Student: What are we starting from, and how does it sit?

Target, a DHHA1 domain-containing protein from a Marinimicrobia bacterium: MGNILSNLTFECDNELAWFIIDKSTLDECDSTPEEVGGLTDFVRTIRGVEVALMILDSGHDTCRINYRSKGKYIINGIAKTLGGGGHPLAAGAVLEGSMETVLPKVLNETKQSLQEQKYQSK

Starting binder: MTREEVRALLRDYFREVRRRPDTEEVLREVAEKYGLSEDEFSEAVEDISPQDLLELAIEVLAELN

The predicted pose of the binder on its target:
Amino acid sequence: MGNILSNLTFECDNELAWFIIDKSTLDECDSTPEEVGGLTDFVRTIRGVEVALMILDSGHDTCRINYRSKGKYIINGIAKTLGGGGHPLAAGAVLEGSMETVLPKVLNETKQSLQEQKYQSK
Amino acid sequence: MTREEVRALLRDYFREVRRRPDTEEVLREVAEKYGLSEDEFSEAVEDISPQDLLELAIEVLAELN
Repeated sequence: MGNILSNLTFECDNELAWFIIDKSTLDECDSTPEEVGGLTDFVRTIRGVEVALMILDSGHDTCRINYRSKGKYIINGIAKTLGGGGHPLAAGAVLEGSMETVLPKVLNETKQSLQEQKYQSK
Repeated sequence: MTREEVRALLRDYFREVRRRPDTEEVLREVAEKYGLSEDEFSEAVEDISPQDLLELAIEVLAELN
């Protein structure tokens, strides 16, 4: 399974939890990206976490992004900025690019949005 | 909860989400089946460590295919 799959990263005072799934891991699971997206729901249940983010390398220079929110933050706007969409608490996008390119872009957009929302909720 | 109890819960959850679109409702119902409130479920998940949770979930997904 590899350390990348088993390593969650916590940022934004532990309110953002994100993880990546590489192509080899997806192939080993013999699972669809939609099924693996269910993992994001469980990561969201971790105490303190408000937004869970999965970035999946689906191969062919394409990454799938999955968001789940516990309710404090709206994430469909972030997804829309990335070219996707969805519901305020469950959204996603599909981006062209390698994990190396996509990951920093997605993280920066996510962190920026959460910081802005935290400010405005006051 | 033990690691094997969490594995069983994850198995039930992923079986149900294949049939239903509302994953939040499925998660709540499955947790209740195991006698857990949402707060108790969150504590059980945290006791396993986040890395073990992801590993278990991936193992369950692979097992179900």

Tutor: All structures and effects on binding here are computed predictions, with nothing measured. This helical minibinder has 65 residues. Its Leu9, Leu10, Tyr13, Leu27, Phe41 and Leu53 surround target Phe42, while Phe14, Ile58 and Leu61 meet target Leu39. Salt bridges reach target Glu35, Arg44 and Arg47. Substitutions are always in the binder, and the parent sequence is the best design so far.

Student: With aspartate in place of Glu40, should we expect improvement?

Tutor: Yes, improvement is expected, and Asp40 stays. Neither side chain, in helix 3, steadily touches the target, so the contacts don't explain the gain.

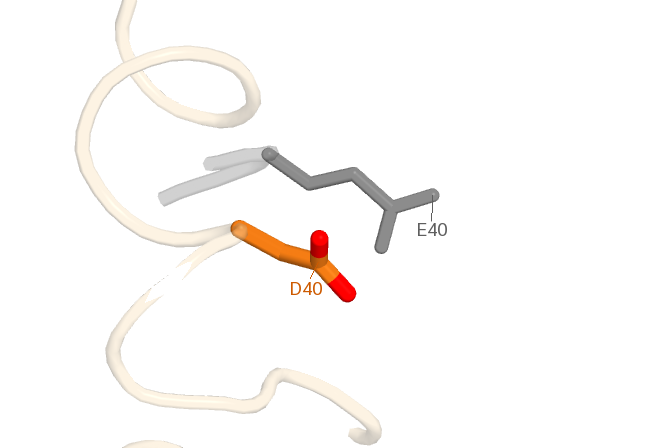
Aspartate (orange) in place of Glu40 (gray), with target residues, blue in these close-ups, too distant to appear. In every panel, a dashed line is a polar contact in that particular model; the text follows the consensus of the predictions, so the two can differ.

Student: Does a variant with lysine in place of Val17, leucine in place of Glu43 and threonine in place of Asn65 at least match the parent sequence?

Tutor: No, it is predicted to fall far short, with no reliable placement. Asn65 hydrogen-bonded to the backbone of target Cys29, while the other two only grazed the target. No single substitution can be blamed.

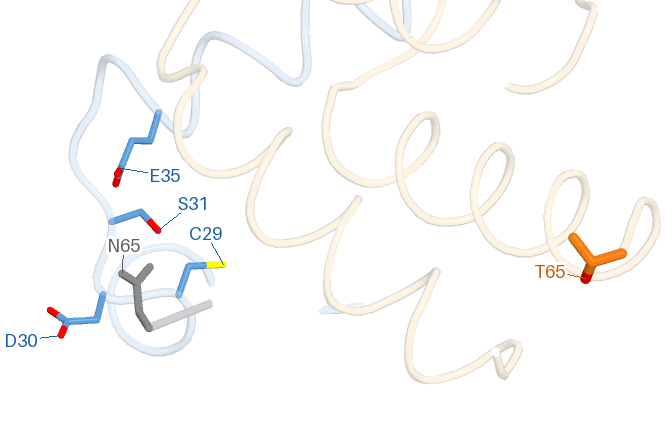
Threonine in place of Asn65, overlaid on the earlier pose, near target Cys29, Asp30, Ser31 and Glu35.

Student: Verdict on aspartate in place of Tyr13 and arginine in place of Ala57?

Tutor: Strongly detrimental in the prediction, and the pose becomes uncertain. Tyr13, in helix 1, hydrogen-bonded to the backbone of target Gly38 and lay against target Phe42; Ala57 brushed target Leu39. Either new charge may suit this nonpolar patch poorly.

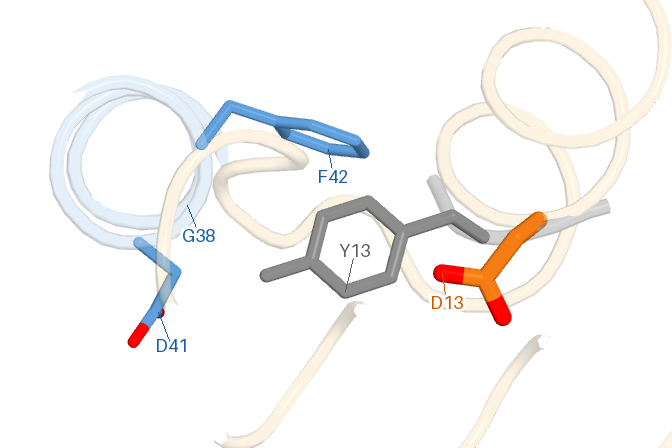
Aspartate in place of Tyr13, overlaid on the earlier pose, near target Gly38, Asp41 and Phe42.

Student: What follows from isoleucine in place of Leu9, tryptophan in place of Tyr13 and tyrosine in place of Ala62?

Tutor: Predicted binding becomes much weaker, without a dependable pose. Leu9 and Tyr13 touched target Phe42, and Ala62 target Cys29. Larger rings or altered branching may disturb the fit.

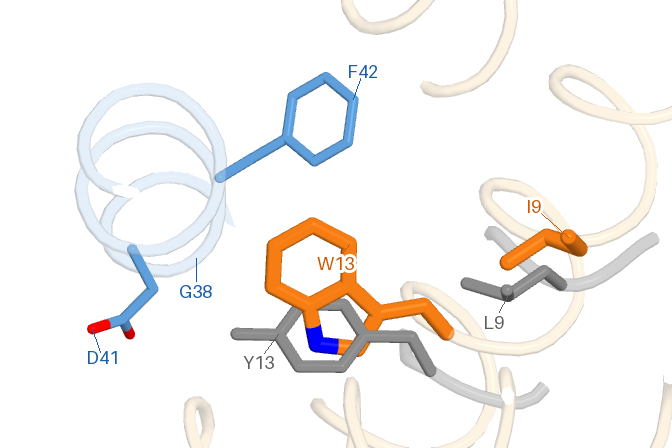
Tryptophan in place of Tyr13 and isoleucine in place of Leu9, near target Gly38, Asp41 and Phe42.

Student: Judge arginine in place of Glu55: does binding drop?

Tutor: No, modelled binding holds about steady, so the parent sequence stands. This helix 4 position trades contact with target Leu5 for a hydrogen bond to target Asn3, and seems to tolerate either charge.

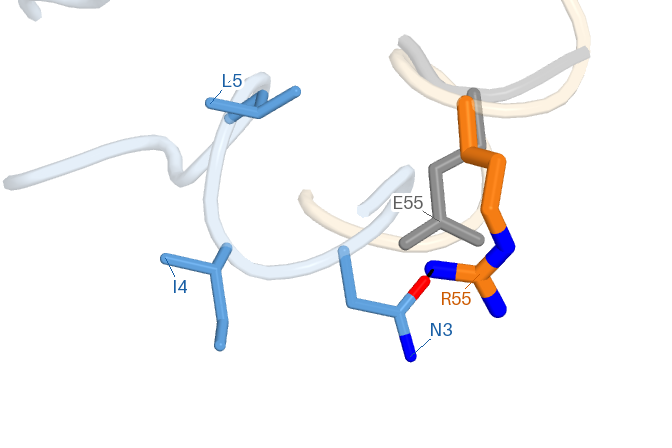
Arginine in place of Glu55, near target Asn3, Ile4 and Leu5.

Student: Would serine in place of Thr23, isoleucine in place of Val26 and arginine in place of Glu55 improve the binder?

Tutor: No, expect no meaningful change, and none is kept. Loop position 23 loses its hydrogen bond to target Asp41, which therefore looks dispensable. Position 26 makes no steady contact, and Arg55 meets target Leu5 as glutamate did.

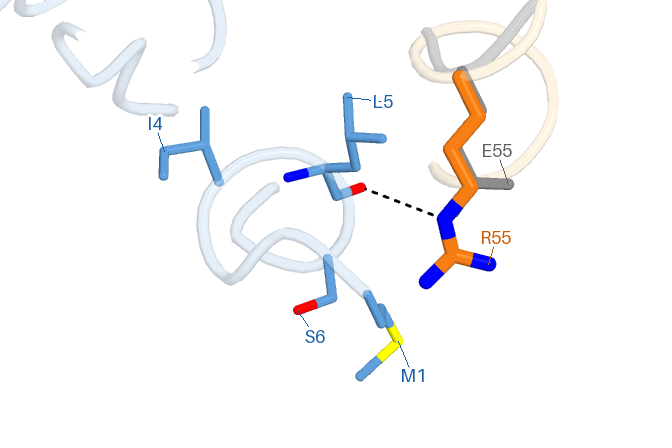
Arginine in place of Glu55, near target Met1, Ile4, Leu5 and Ser6.

Student: Does glycine in place of Pro21, with asparagine in place of Thr23 and isoleucine in place of Leu56, clear the parent sequence's bar?

Tutor: Yes, it is predicted to surpass it, and all three carry forward. Position 23 leaves target Asp41 to hydrogen-bond with the backbone of target Glu34 and rest on target Gly38. Gly21 grazes that glutamate, and Ile56 has no steady partner. A more flexible loop may help the amide settle, though the credit can't be divided.

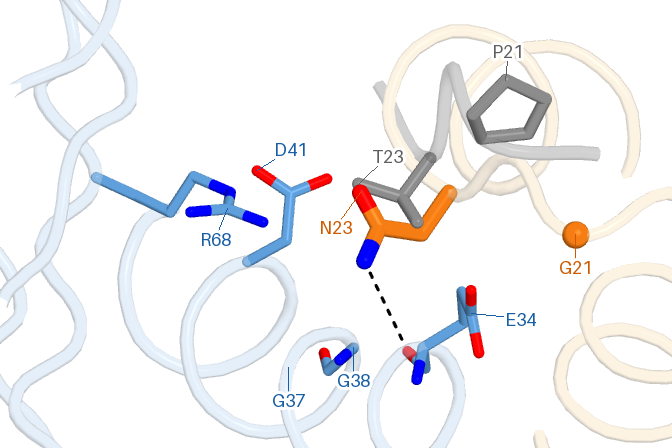
Asparagine in place of Thr23 and glycine in place of Pro21, near target Glu34, Gly38, Asp41 and Arg68.

Student: Verdict on threonine in place of Glu38, leucine in place of Pro50 and glutamate in place of Ile58?

Tutor: Very detrimental, as computed, with no trustworthy pose. Glu38 paired with target Arg44, Pro50 fitted against target Phe10 and Ile46, and Ile58 against target Leu39. Losing the salt bridge, crowding the proline's site or burying a charge could each be responsible.

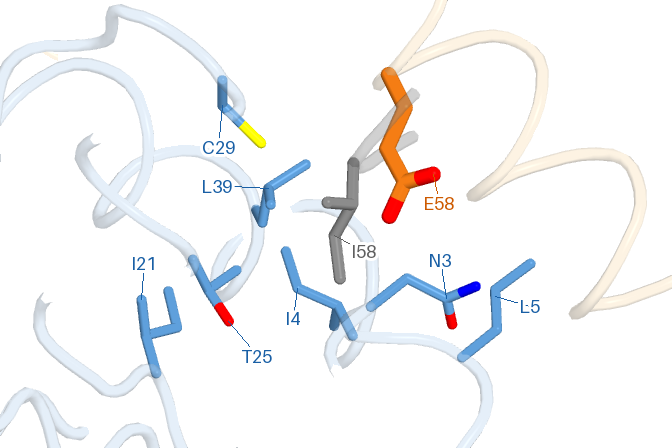
Glutamate in place of Ile58, near target Ile21, Thr25, Cys29 and Leu39.

Student: What do histidine in place of Tyr13 and asparagine in place of Ser42 do to binding?

Tutor: It is predicted to weaken. His13 keeps the hydrogen bond to target Gly38 but no longer packs there. Position 42 swaps contact with target Arg47 for a bond to the backbone of target Thr45. Binder Val17 and Asn23 also lose packing, suggesting that side loosens.

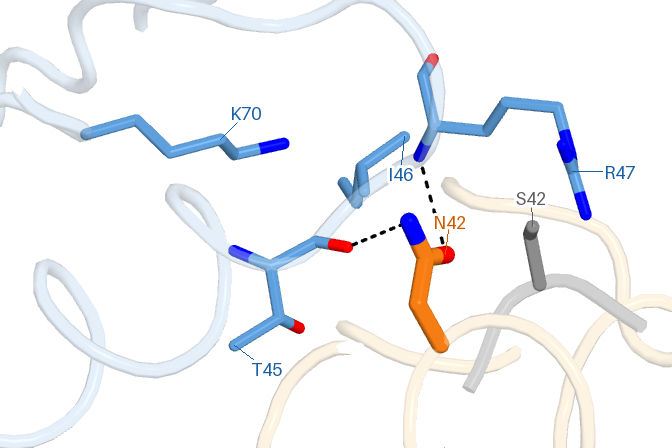
Asparagine in place of Ser42, near target Thr45, Ile46 and Arg47.

Student: Judge histidine in place of Phe14: does binding drop?

Tutor: Yes, predicted binding drops. Phe14, in helix 1, covered target Gly38 and Leu39, whereas histidine only skims the leucine. Binder Val17 and Asn23 again lose packing. This surface probably needs a larger, less polar ring.

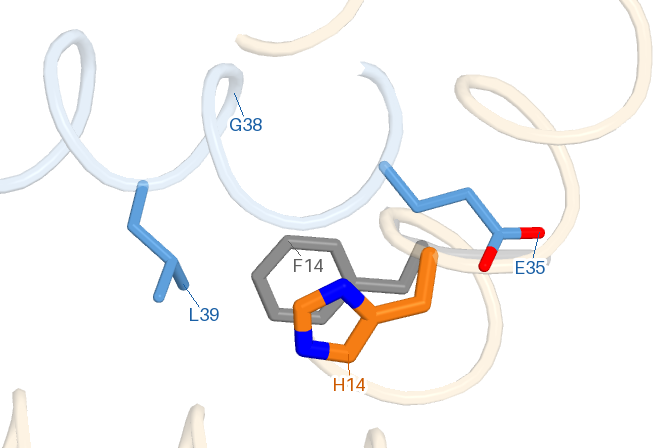
Histidine in place of Phe14, near target Glu35, Gly38 and Leu39.

Student: Should lysine in place of Asp22 and arginine in place of Ala62 bring improvement?

Tutor: Yes, improvement is expected, and both join the parent sequence. Position 22, previously out of contact, now brushes target Glu34. Position 62 trades packing on target Cys29 for lighter touches extending to target Glu28. Positive charge plausibly suits these acidic surroundings.

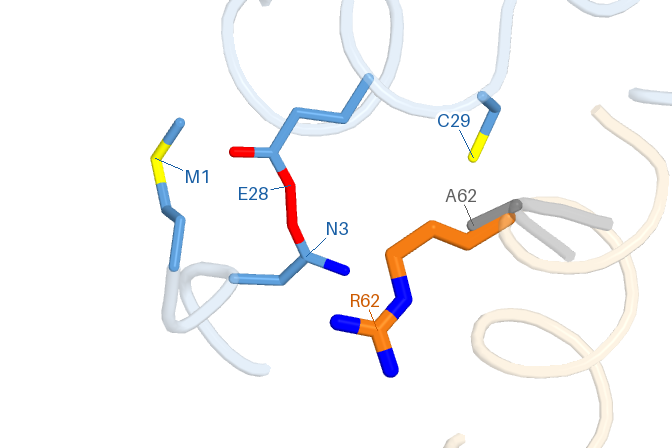
Arginine in place of Ala62, near target Met1, Asn3, Glu28 and Cys29.

Student: Is threonine in place of Ser37 at least as good as the parent sequence?

Tutor: Yes, it is predicted to be better, and is kept. This loop position has no steady contact either way. However, binder Leu27 gains packing on target Thr45, and binder Glu38 no longer sits close to the like charge of target Asp41, so the benefit may be indirect.

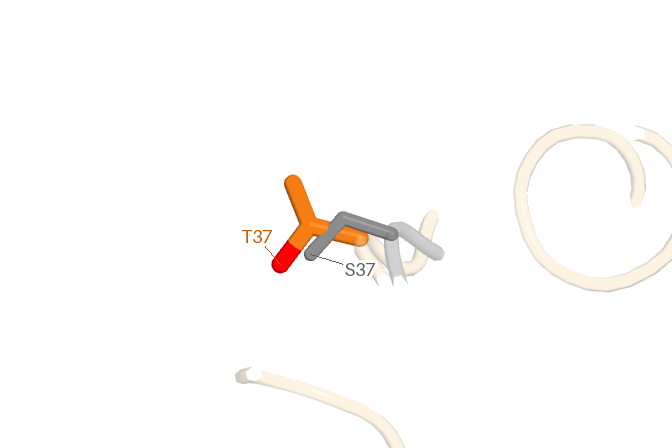
Threonine in place of Ser37, with no target residue close enough to draw.

Student: Verdict on glutamate in place of Arg28?

Tutor: Detrimental, by prediction. Neither residue steadily reaches the target from helix 2, so contacts offer no explanation. Extra negative charge may be unwelcome opposite an acidic surface.

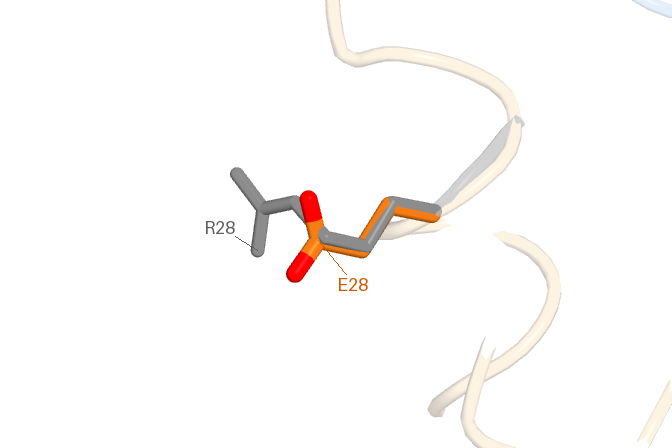
Glutamate in place of Arg28, with no target residue nearby.

Student: What consequence do tyrosine in place of Glu46 and arginine in place of Glu55 have?

Tutor: Modelled binding becomes far weaker. Tyr46 still lies against target Arg47 but cannot form the loop's salt bridge, although binder Glu43 picks one up. Arg55 loses a faint touch on target Ile4. Since arginine was tolerated earlier, I suspect the tyrosine, without proof.

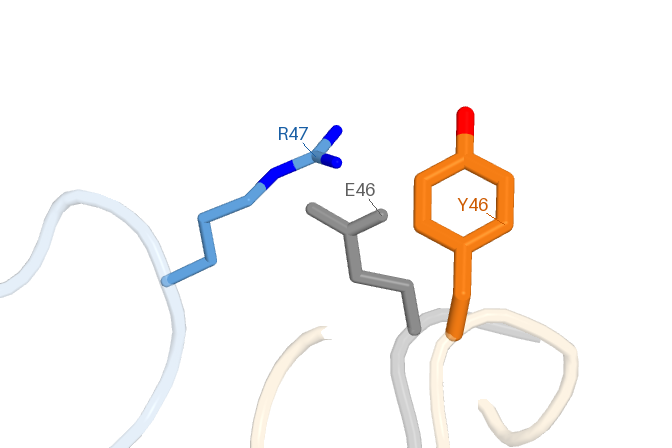
Tyrosine in place of Glu46, beside target Arg47.

Student: Judge glutamate in place of Arg28 together with arginine in place of Glu55: does binding drop?

Tutor: Yes, a drop is predicted, as with Glu28 alone. That residue remains out of contact, and Arg55 merely grazes target Leu5. Restoring the net charge brings no rescue, so the charge's location may matter more.

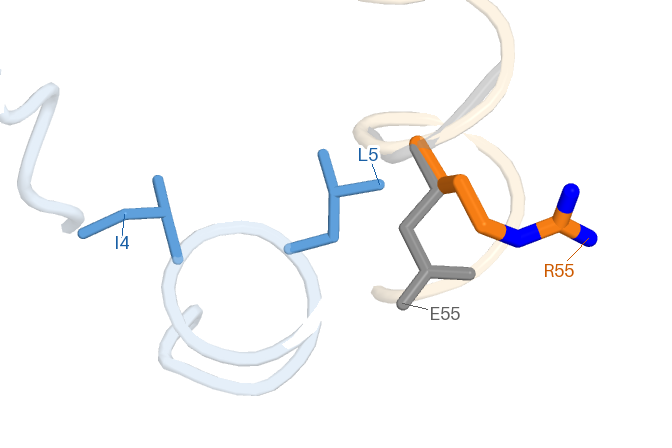
Arginine in place of Glu55, near target Ile4 and Leu5.

Student: If we introduced proline in place of Glu55, should we expect improvement?

Tutor: No, expect a steep decline. Little direct contact is lost, but proline lacks the backbone hydrogen a helix needs. It may distort helix 4 and shift the binder, since Phe14, Val17 and Arg18 in helix 1 all lose contacts.

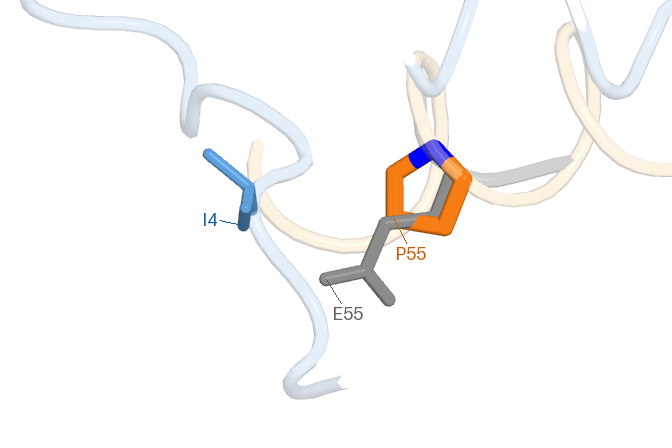
Proline in place of Glu55, near target Ile4.

Student: Does leucine in place of Ala31, with arginine in place of Glu55, clear the bar?

Tutor: Yes, it is predicted to surpass the parent sequence, and both are kept. Neither steadily touches the target. Binder Asn65 gains a bond to the backbone of target Asp30 while other contacts vanish, leaving the gain unexplained. Leucine might brace helix 2, but is never tested alone.

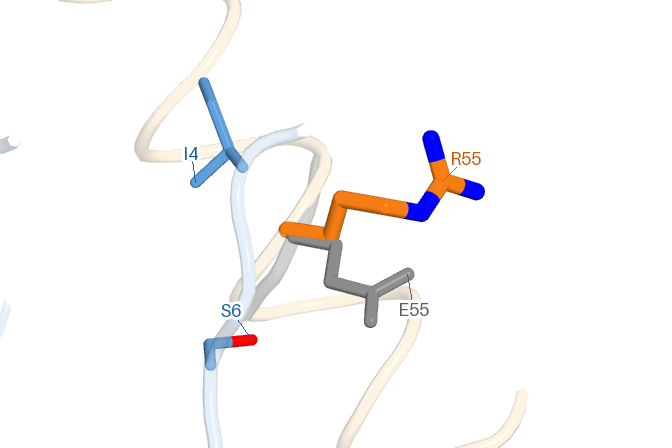
Arginine in place of Glu55, near target Ile4 and Ser6.

Student: Verdict on leucine in place of Ile58 and asparagine in place of Arg62?

Tutor: Strongly detrimental in the model. Leu58 still meets target Leu39 and adds target Ile21. Asn62, shorter and uncharged, gives up a salt bridge to target Glu28 and firm packing on target Cys29. That loss seems the likelier cause, though leucine's shape could contribute.

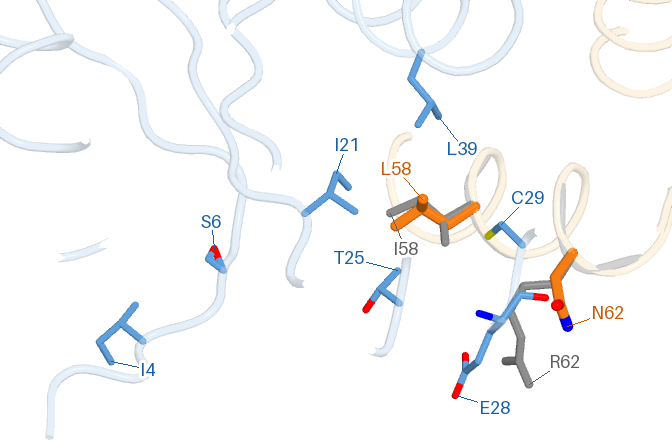
Leucine in place of Ile58 and asparagine in place of Arg62, near target Ile21, Glu28, Cys29 and Leu39.

Student: Which design comes out best?

Tutor: The one carrying Gly21, Lys22, Asn23, Leu31, Thr37, Asp40, Arg55, Ile56 and Arg62. It is predicted to bind far better than the start, with a confidently modelled interface.

Its sequence: MTREEVRALLRDYFREVRRRGKNEEVLREVLEKYGLTEDDFSEAVEDISPQDLLRIAIEVLRELN

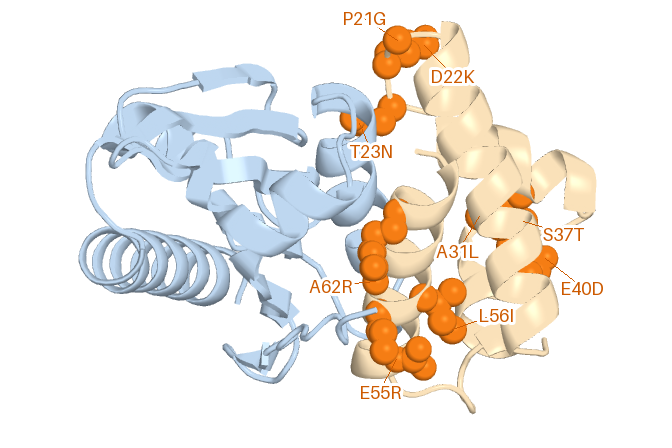
The final complex, with the target pale blue, the binder pale orange and substituted side chains as orange spheres.

Student: What does this target want from a binder?

Tutor: The predictions favor a nonpolar center. Binder Leu10, Leu27, Phe41, Leu53 and Ala57 enclose target Phe42; Phe14, Ile58 and Leu61 cover target Leu39; and Pro50 and Leu54 meet target Phe10, Leu8 and Phe19. Many of these were never varied, so their case rests on contacts alone.

Around that center, they favor complementary charges: binder Arg18 and Arg62 against target Glu35 and Glu28, and binder Glu38 and Glu46 against target Arg44 and Arg47. Binder Tyr13, Asn23 and Asn65 supply hydrogen bonds to the target's backbone. Away from the interface, Thr37 and Asp40 each help.

They disfavor histidine at binder position 14, glutamate at 28 and proline at 55. Combined substitutions also warn, less conclusively, against replacing Tyr13, putting charge into the nonpolar center, or giving up the salt bridges at 46 and 62.